The starting design was an antibody Fv modelled against the nucleoid-associated protein HKO74_13010 from Pseudomonadota, with loops from both chains lying across a glycine-rich turn and the largely acidic helical surface beside it. Every structure and binding outcome here came from computation rather than experiment.

Target sequence: MKGGIGQLMKQAQQMQADMKKAQEEMASISVTGESGAGMVRITMTCQHQVQAVNIDDSLLDDDKEMLEDLITAAFNDAIRKVEKTVQEKFSGMTAGMQLPPGMKLPF

Starting design: VH: EVQLLESGPGLVKPSQTLSLTCTVSGGSISSKYFAYSWIRQHPGKGLEWIGYILSLGKPQYNPSLKSRVAMSVDTSKNQFSLTLSSVTAADTAVYYCARKDFAYYGEGIWGQGTLVTVSS VL: DIQMTQSPSSLSASVGDRVTIACRASQSDSGDVNWYQQKPGKAPKLLIYAADILQSGVPSRFSGSGSGTDFTLTISSVRPEDFATYFCQQVYSKQLTFGQGTKVDIK

Predicted structure:
Amino acid sequence: MKGGIGQLMKQAQQMQADMKKAQEEMASISVTGESGAGMVRITMTCQHQVQAVNIDDSLLDDDKEMLEDLITAAFNDAIRKVEKTVQEKFSGMTAGMQLPPGMKLPF
Amino acid sequence: EVQLLESGPGLVKPSQTLSLTCTVSGGSISSKYFAYSWIRQHPGKGLEWIGYILSLGKPQYNPSLKSRVAMSVDTSKNQFSLTLSSVTAADTAVYYCARKDFAYYGEGIWGQGTLVTVSS
Amino acid sequence: DIQMTQSPSSLSASVGDRVTIACRASQSDSGDVNWYQQKPGKAPKLLIYAADILQSGVPSRFSGSGSGTDFTLTISSVRPEDFATYFCQQVYSKQLTFGQGTKVDIK
């Protein structure tokens, strides 16, 4: 009657539910991006909510453009760490499976 | 091609001040994307970070050396410098200058190193 | 005050062996670890920054991994030119601390 098709659909539905739950859990996982050997630090959740920006006082009277570049670098470092964390969380969930039509990975 | 070269006396007497200069060639020390470091290596031992200085002249020092160390940048000569006061035989080391890519966190370019011996 | 502990202090390997060097930080801040190679009489050379990113021109047999306090440098298949001392370095509270080094001898 149906074994293969019904089984594949059930696996796809379970995978989709598991991925949604994992994506929701990313809101509670944070990373810290840095630049300037830690003079700028940015804390961000794995859903990209910025939680804190810390700037060393030694930068506050300095070149504005350098501070802007350091802030930019720290954001990019935080984003890279989010991407790494998300990829590691989801890599085991998708190993050896093809995605059904219309399903996309959160990363 | 950017290169760094340490210069200064190879022999310093105890209690004196060690002074070293690093000359940057093939690029400008005024670039905003770099920090300039001093690192030393005692004979047969590991690496010890001394400090770094941003092009804006703000240094950060190893706390174990902070009371004796000063760093500065001279943009007109394309150089940065290290002084270490009240030296003892324990300060004998190969001294390296290096450039840190400010966005990427590593010492990507190093000088060849200069041996400084502290001896009577 | 951060301490970086490398293990082992030294090792011997034959060409083609997989070599793994561990680095442990006494405290965790951002997980940013750099790895350096130093050959006798030469300045150190940056291999890996930000724990797992290869510096330009570094062979792909080198890789880094880890987060928090535990980091690893791996050489997947050791070459004769890989005889050197390897150092890790971590940022903590704007301080840059090197590990004590791991000497790799090629048999």

Numbering is sequential along each chain. At the centre, heavy-chain Phe102 made a backbone hydrogen bond with target Gly36 and rested against target Leu70, while heavy-chain Tyr52 and Leu54 covered target Met39. Around them, heavy-chain Lys32 and light-chain Lys94 paired with target Glu65 and Asp56, and light-chain Asp32 and Asp52 met a basic patch formed by target Arg80, Lys81 and Lys84. This was the first template, meaning the best design so far, on which changes were made.

The first design combined heavy-chain Leu54Ala and Lys58Arg with light-chain Ser30Lys, and the predicted consequence for binding was a loss. The original residues had touched target Met39, Asp62 and Glu34, respectively. The variant could not be placed reliably, so reduced cover over the methionine was only one possible cause.

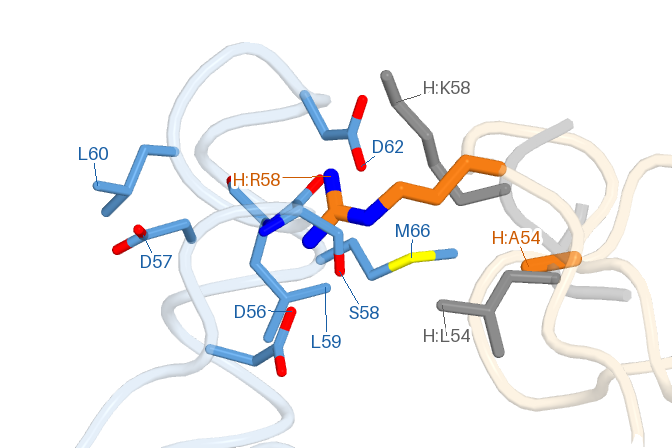
Heavy-chain Leu54Ala and Lys58Arg near target Leu59, Asp62 and Met66, with old side chains gray, new ones orange and target residues blue. Dashes in these pictures mark polar contacts in a single prediction; the description keeps to bonds found in a majority of the models.

Heavy-chain Lys32Tyr and Phe102Ile with light-chain Ala50Gln seemed to leave predicted affinity lower. The lysine's salt bridge to target Glu65 was no longer possible, and a branched side chain replaced the ring against target Gly36 and Leu70; the alanine had only grazed target Arg80. No dependable pose emerged to help separate these effects.

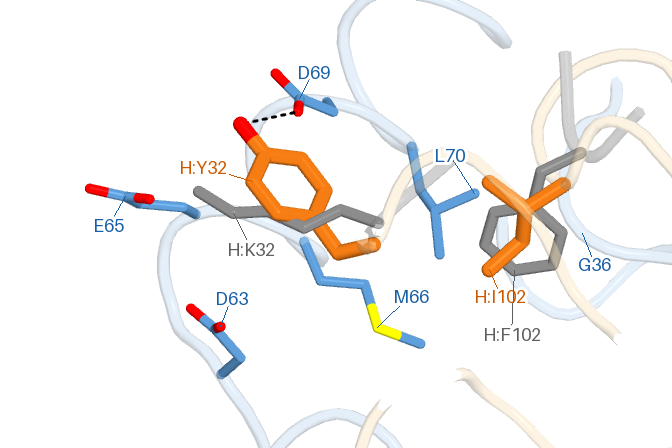
Heavy-chain Lys32Tyr and Phe102Ile with target Gly36, Glu65 and Leu70.

Next came heavy-chain Lys32Arg and Tyr105Phe with light-chain Ile53Phe, and the prediction was reduced binding. Arginine kept the charge facing target Glu65, but one new phenylalanine lacked the hydroxyl of a tyrosine that had bonded to target Glu34 and Asp77, and the other added bulk beside target Arg80. The new contacts were too uncertain to read.

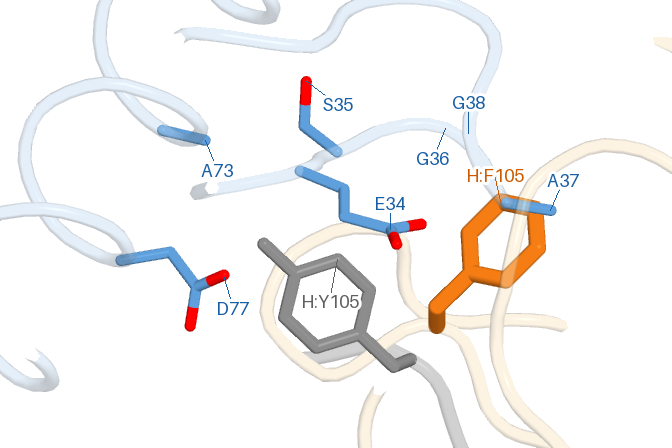
Heavy-chain Tyr105Phe, laid onto the template's pose, near target Glu34 and Asp77.

For the heavy-chain Leu54Phe and Lys58Arg design, computed binding was weaker than the template's. Both side chains grew, at positions that had met target Met39 and Asp62. Crowding was plausible, though there was no convincing model of the complex to show it.

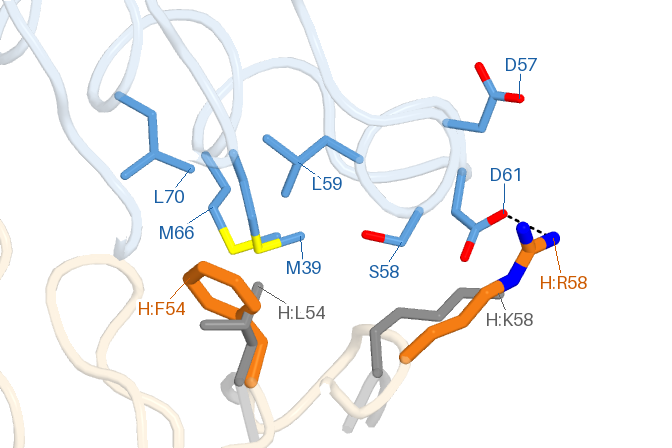
Heavy-chain Leu54Phe and Lys58Arg with target Met39, Ser58 and Met66.

Heavy-chain Leu54Asn and light-chain Asp29Thr together reduced predicted affinity. The first put a polar amide where leucine had covered target Met39, and the second removed an acid close to target Glu34. Any relief of repulsion apparently did not compensate, although the binding geometry remained unresolved.

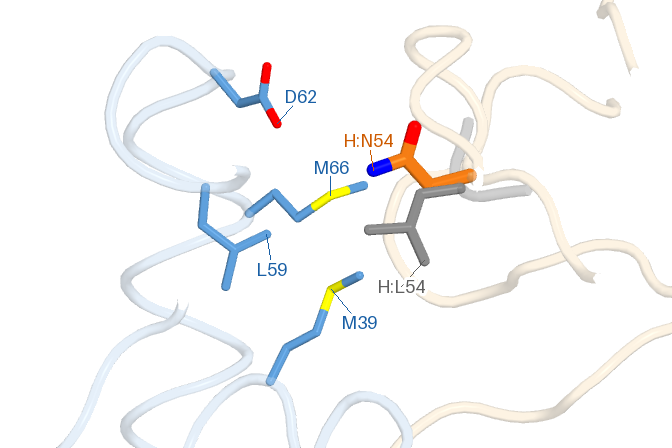
Heavy-chain Leu54Asn, superposed on the template's pose, near target Met39, Leu59 and Met66.

With light-chain Ser30Asp alone, modelled binding suffered badly. The serine had hydrogen-bonded to target Glu34 and, through its backbone, to target Lys81. The variant found no trustworthy placement, perhaps because in this template it set one carboxylate against another. The starting design therefore remained the template.

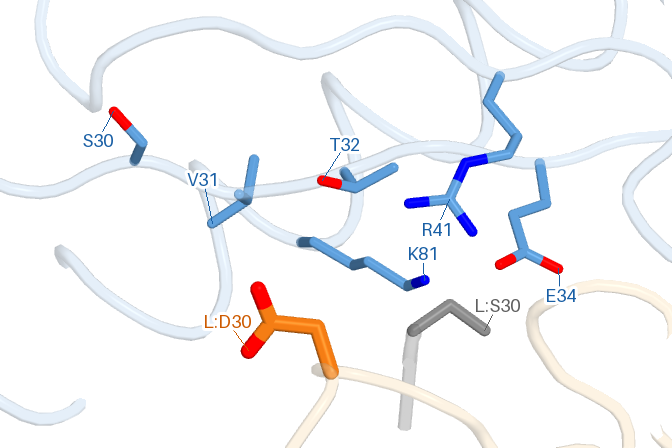
Light-chain Ser30Asp with target Thr32, Glu34 and Lys81.

For heavy-chain Ala103Leu, the computed consequence was a gain in binding. Alanine had scarcely reached target Ala73, whereas leucine lay against target Asp69 and Leu70, probably filling spare room along the helix with nonpolar surface. Heavy-chain Lys32 shifted its packing from target Glu65 to Asp63, adding a salt bridge there, and heavy-chain Tyr33 picked up target Met66. This design became the template.

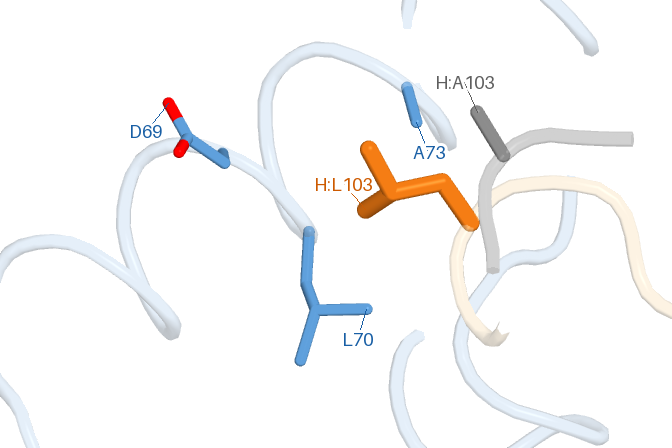
Heavy-chain Ala103Leu with target Asp69, Leu70 and Ala73.

Heavy-chain Lys32Arg, Leu103Met and Tyr105Lys appeared to leave predicted affinity where it was. Arginine bridged target Glu65 and Asp69 instead of Asp63 and Glu65, and methionine kept the leucine's contacts. The new lysine paired with target Asp77 but approached the like charge of target Lys81. These looked like even trades, and none was kept.

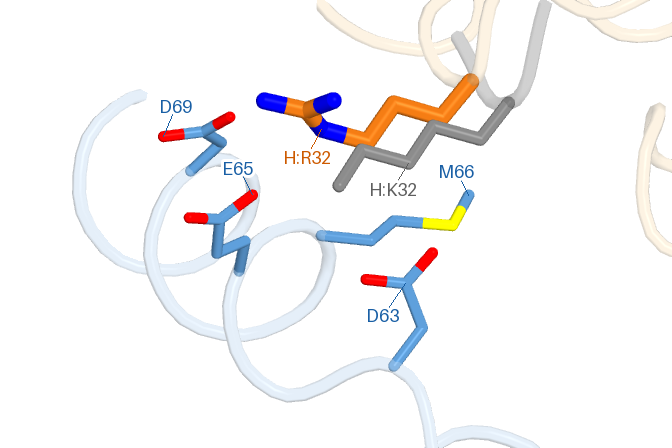
Heavy-chain Lys32Arg with target Asp63, Glu65, Met66 and Asp69.

Light-chain Ser30Asp was then tried on this template, and the prediction was essentially no effect on binding. Here the serine only brushed target Glu34, and the aspartate found backbone-mediated hydrogen bonds with target Thr32 and Lys81. The earlier penalty thus seemed to depend on exactly how the loop sat. The template kept its serine.

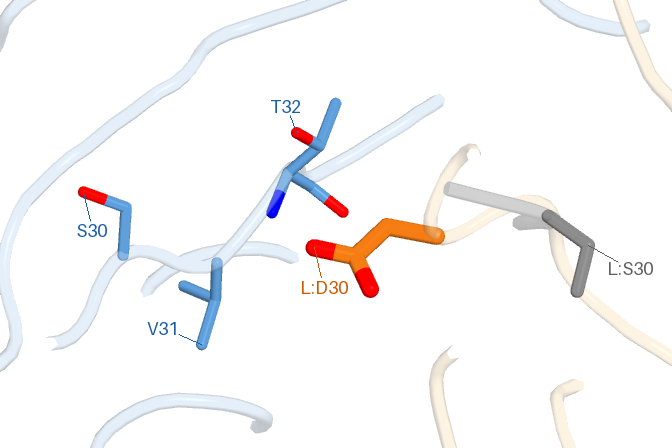
Light-chain Ser30Asp beside target Val31 and Thr32.

When heavy-chain Tyr105Lys was combined with light-chain Ser30Asp, computed binding was on par with the template's. Lysine preserved the tyrosine's hydrogen bond to the backbone of target Glu34, and its attraction to target Asp77 may have been offset by target Lys81. The aspartate again reached target Thr32, and the template stood.

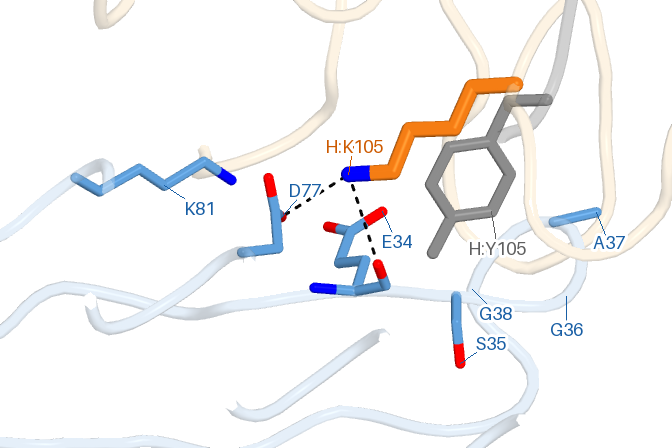
Heavy-chain Tyr105Lys with target Glu34, Asp77 and Lys81.

Heavy-chain Phe102Leu with light-chain Asp32Thr and Ile53Lys sharply reduced predicted affinity. The phenylalanine had contacted target Gly36, Met39, Met66 and Leu70. The light-chain changes removed a salt bridge to target Lys81 and put a positive charge where isoleucine had met target Arg80. A charge mismatch with that basic patch was a reasonable suspicion, but no credible pose was available to test it.

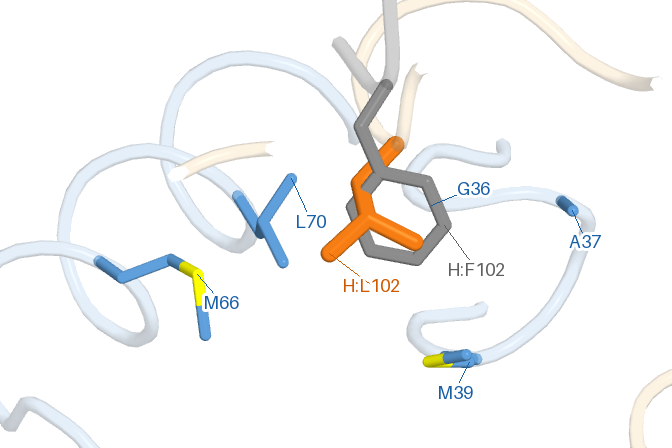
Heavy-chain Phe102Leu with target Gly36, Met39, Met66 and Leu70.

With heavy-chain Phe102Leu and Tyr105Lys plus light-chain Lys94Phe, modelled binding improved. Leucine kept the backbone hydrogen bond to target Gly36 while touching less than the ring had, and the new lysine paired with target Asp77. The light-chain phenylalanine stayed against target Met39 and Asp56, giving up a salt bridge to the latter and a backbone bond to target Ala37. These contacts did not readily explain the gain, and no single change could be credited. All three entered the template.

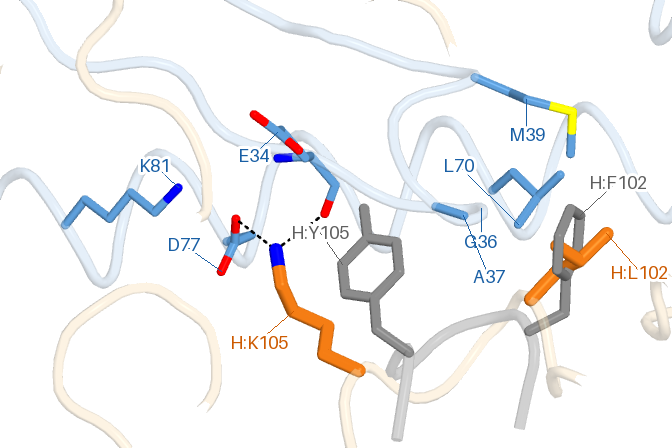
Heavy-chain Phe102Leu and Tyr105Lys with target Gly36, Leu70, Asp77 and Lys81.

The predicted result of heavy-chain Leu102Tyr was a large loss of binding. Leucine had sat directly on target Gly36, and with tyrosine the complex could no longer be modelled with confidence. Since phenylalanine had fitted earlier templates, the extra hydroxyl may have been hard to bury, or the present template may have left less room for a ring.

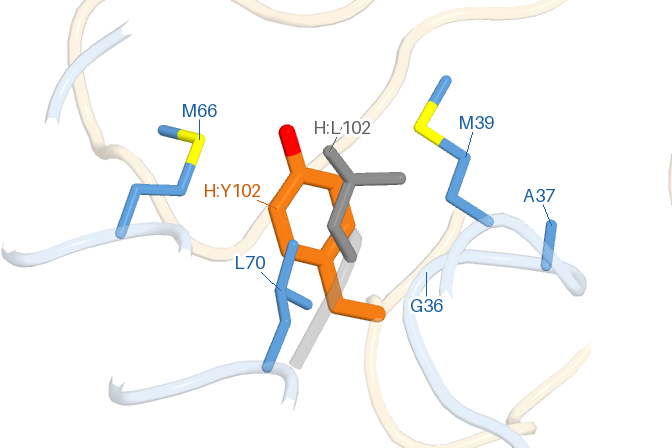
Heavy-chain Leu102Tyr with target Gly36, Met39 and Leu70.

Heavy-chain Leu103Arg with light-chain Val91Thr seemed to leave computed affinity about the same. Arginine only skimmed target Leu70 and Ala73, but heavy-chain Leu102 gained contact with that target leucine, possibly making up for the lost packing. Threonine, similar in shape to valine, still met target Ala37. Neither change was carried forward.

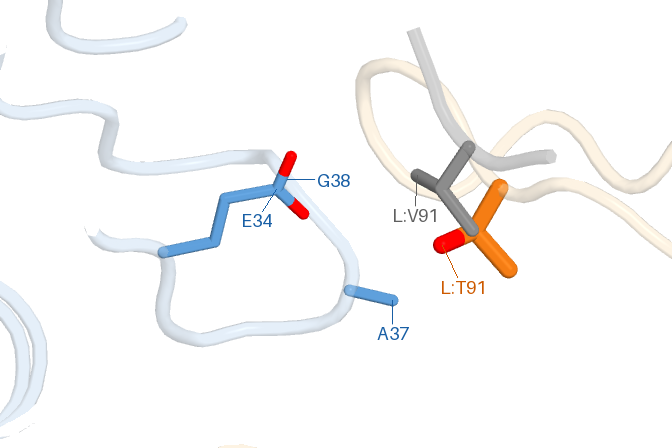
Light-chain Val91Thr with target Glu34, Ala37 and Gly38.

Light-chain Asp29Thr came next, and the prediction was weaker binding. In this template the aspartate formed a salt bridge with target Arg41, whereas threonine made no lasting contact. Light-chain Ser30 and Tyr92 gained contacts with target Thr32, and light-chain Val91 lost target Ala37. The charge pair was probably worth more than its replacements, and the aspartate stayed.

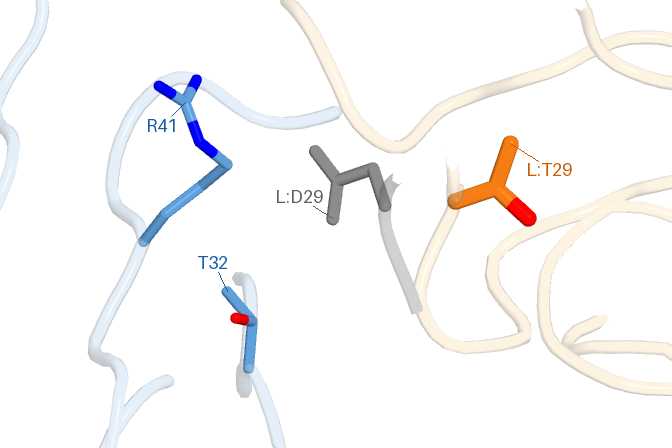
Light-chain Asp29Thr with target Thr32 and Arg41.

For the design carrying heavy-chain Ala35Arg and light-chain Leu96Ile, predicted binding was stronger than the template's. Alanine had made no consistent contact, but arginine was long enough to hydrogen-bond to the backbone of target Ala37 and lie along target Met39. Heavy-chain Leu54 also gained target Ser58 and Leu59, and heavy-chain Lys100 replaced light-chain Val91 against target Ala37. Neither residue at light-chain position 96 held the target, making arginine the likelier contributor, though it was never tested alone. Both changes were kept.

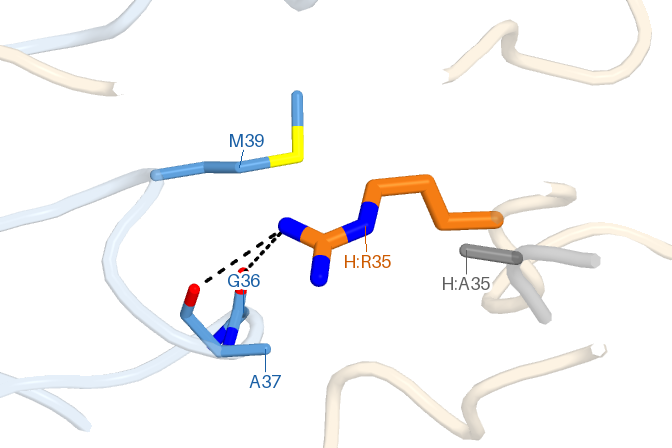
Heavy-chain Ala35Arg with target Gly36, Ala37 and Met39.

Heavy-chain Leu56Arg and Lys58Met with light-chain Ser30Thr were neutral for predicted affinity. Arginine exchanged packing against target Asp62 for a backbone hydrogen bond and added a salt bridge to target Asp63. Methionine bonded through its backbone to target Ser58, which the lysine had touched, and threonine engaged target Val31 and Thr32 where serine had hardly reached. Competition from water may have made these polar additions worth little, and the template was unchanged.

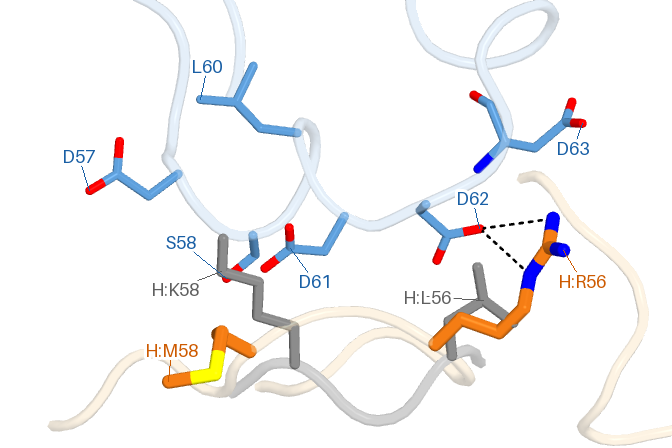
Heavy-chain Leu56Arg and Lys58Met with target Ser58, Asp62 and Asp63.

As for light-chain Ser30Asp on this template, modelled binding was unaffected. A glancing contact with target Thr32 became hydrogen bonds to its backbone and side chain, while light-chain Phe94 took over target Gly38 from light-chain Val91. The bonds perhaps only repaid the cost of stripping water from a carboxylate, and the change was not adopted.

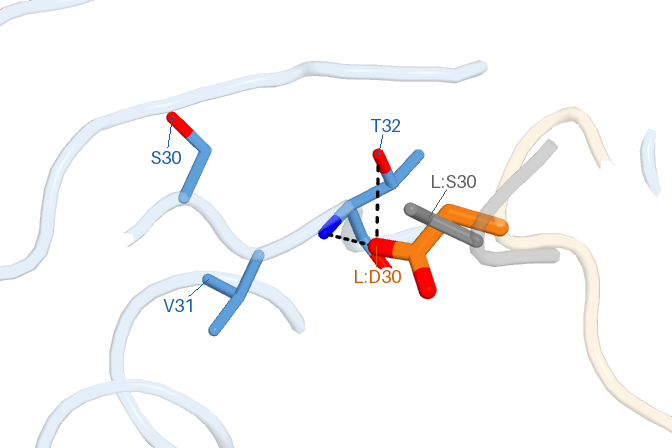
Light-chain Ser30Asp alongside target Val31 and Thr32.

The best design overall carried heavy-chain Ala35Arg, Phe102Leu, Ala103Leu and Tyr105Lys with light-chain Lys94Phe and Leu96Ile. It was predicted to bind far better than the starting design, with moderate confidence in the modelled interface.

Final design: VH: EVQLLESGPGLVKPSQTLSLTCTVSGGSISSKYFRYSWIRQHPGKGLEWIGYILSLGKPQYNPSLKSRVAMSVDTSKNQFSLTLSSVTAADTAVYYCARKDLLYKGEGIWGQGTLVTVSS VL: DIQMTQSPSSLSASVGDRVTIACRASQSDSGDVNWYQQKPGKAPKLLIYAADILQSGVPSRFSGSGSGTDFTLTISSVRPEDFATYFCQQVYSFQITFGQGTKVDIK

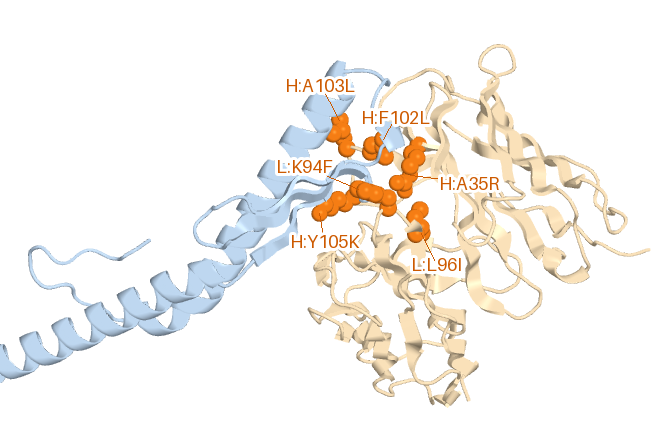
The whole final complex, with the target pale blue, the binder pale orange and side chains that differ from the start as orange spheres.

Against this target, the predictions favored hydrogen bonds to the backbone of its Gly36 and Ala37, supplied by heavy-chain Leu102 and Arg35, surrounded by nonpolar contacts. Leucine in place of alanine at heavy-chain 103, against target Asp69 and Leu70, was the only gain traced to a single change, although methionine and arginine were tolerated there in combinations. Heavy-chain Leu54 and light-chain Phe94 covered target Met39, and every design replacing that leucine fared worse, always alongside other changes.

Around this centre, the predictions favored complementary charge: basic side chains at heavy-chain 32 and 105 for target Asp63, Glu65 and Asp77, and aspartates at light-chain 29, 32 and 52 for target Arg41, Lys81 and Lys84. Extra hydrogen bonds from light-chain 30 brought no computed benefit. The predictions argued against tyrosine at heavy-chain 102, against an acid at light-chain 30 when that position faced target Glu34, and against removing the light-chain acids that paired with the target's basic residues.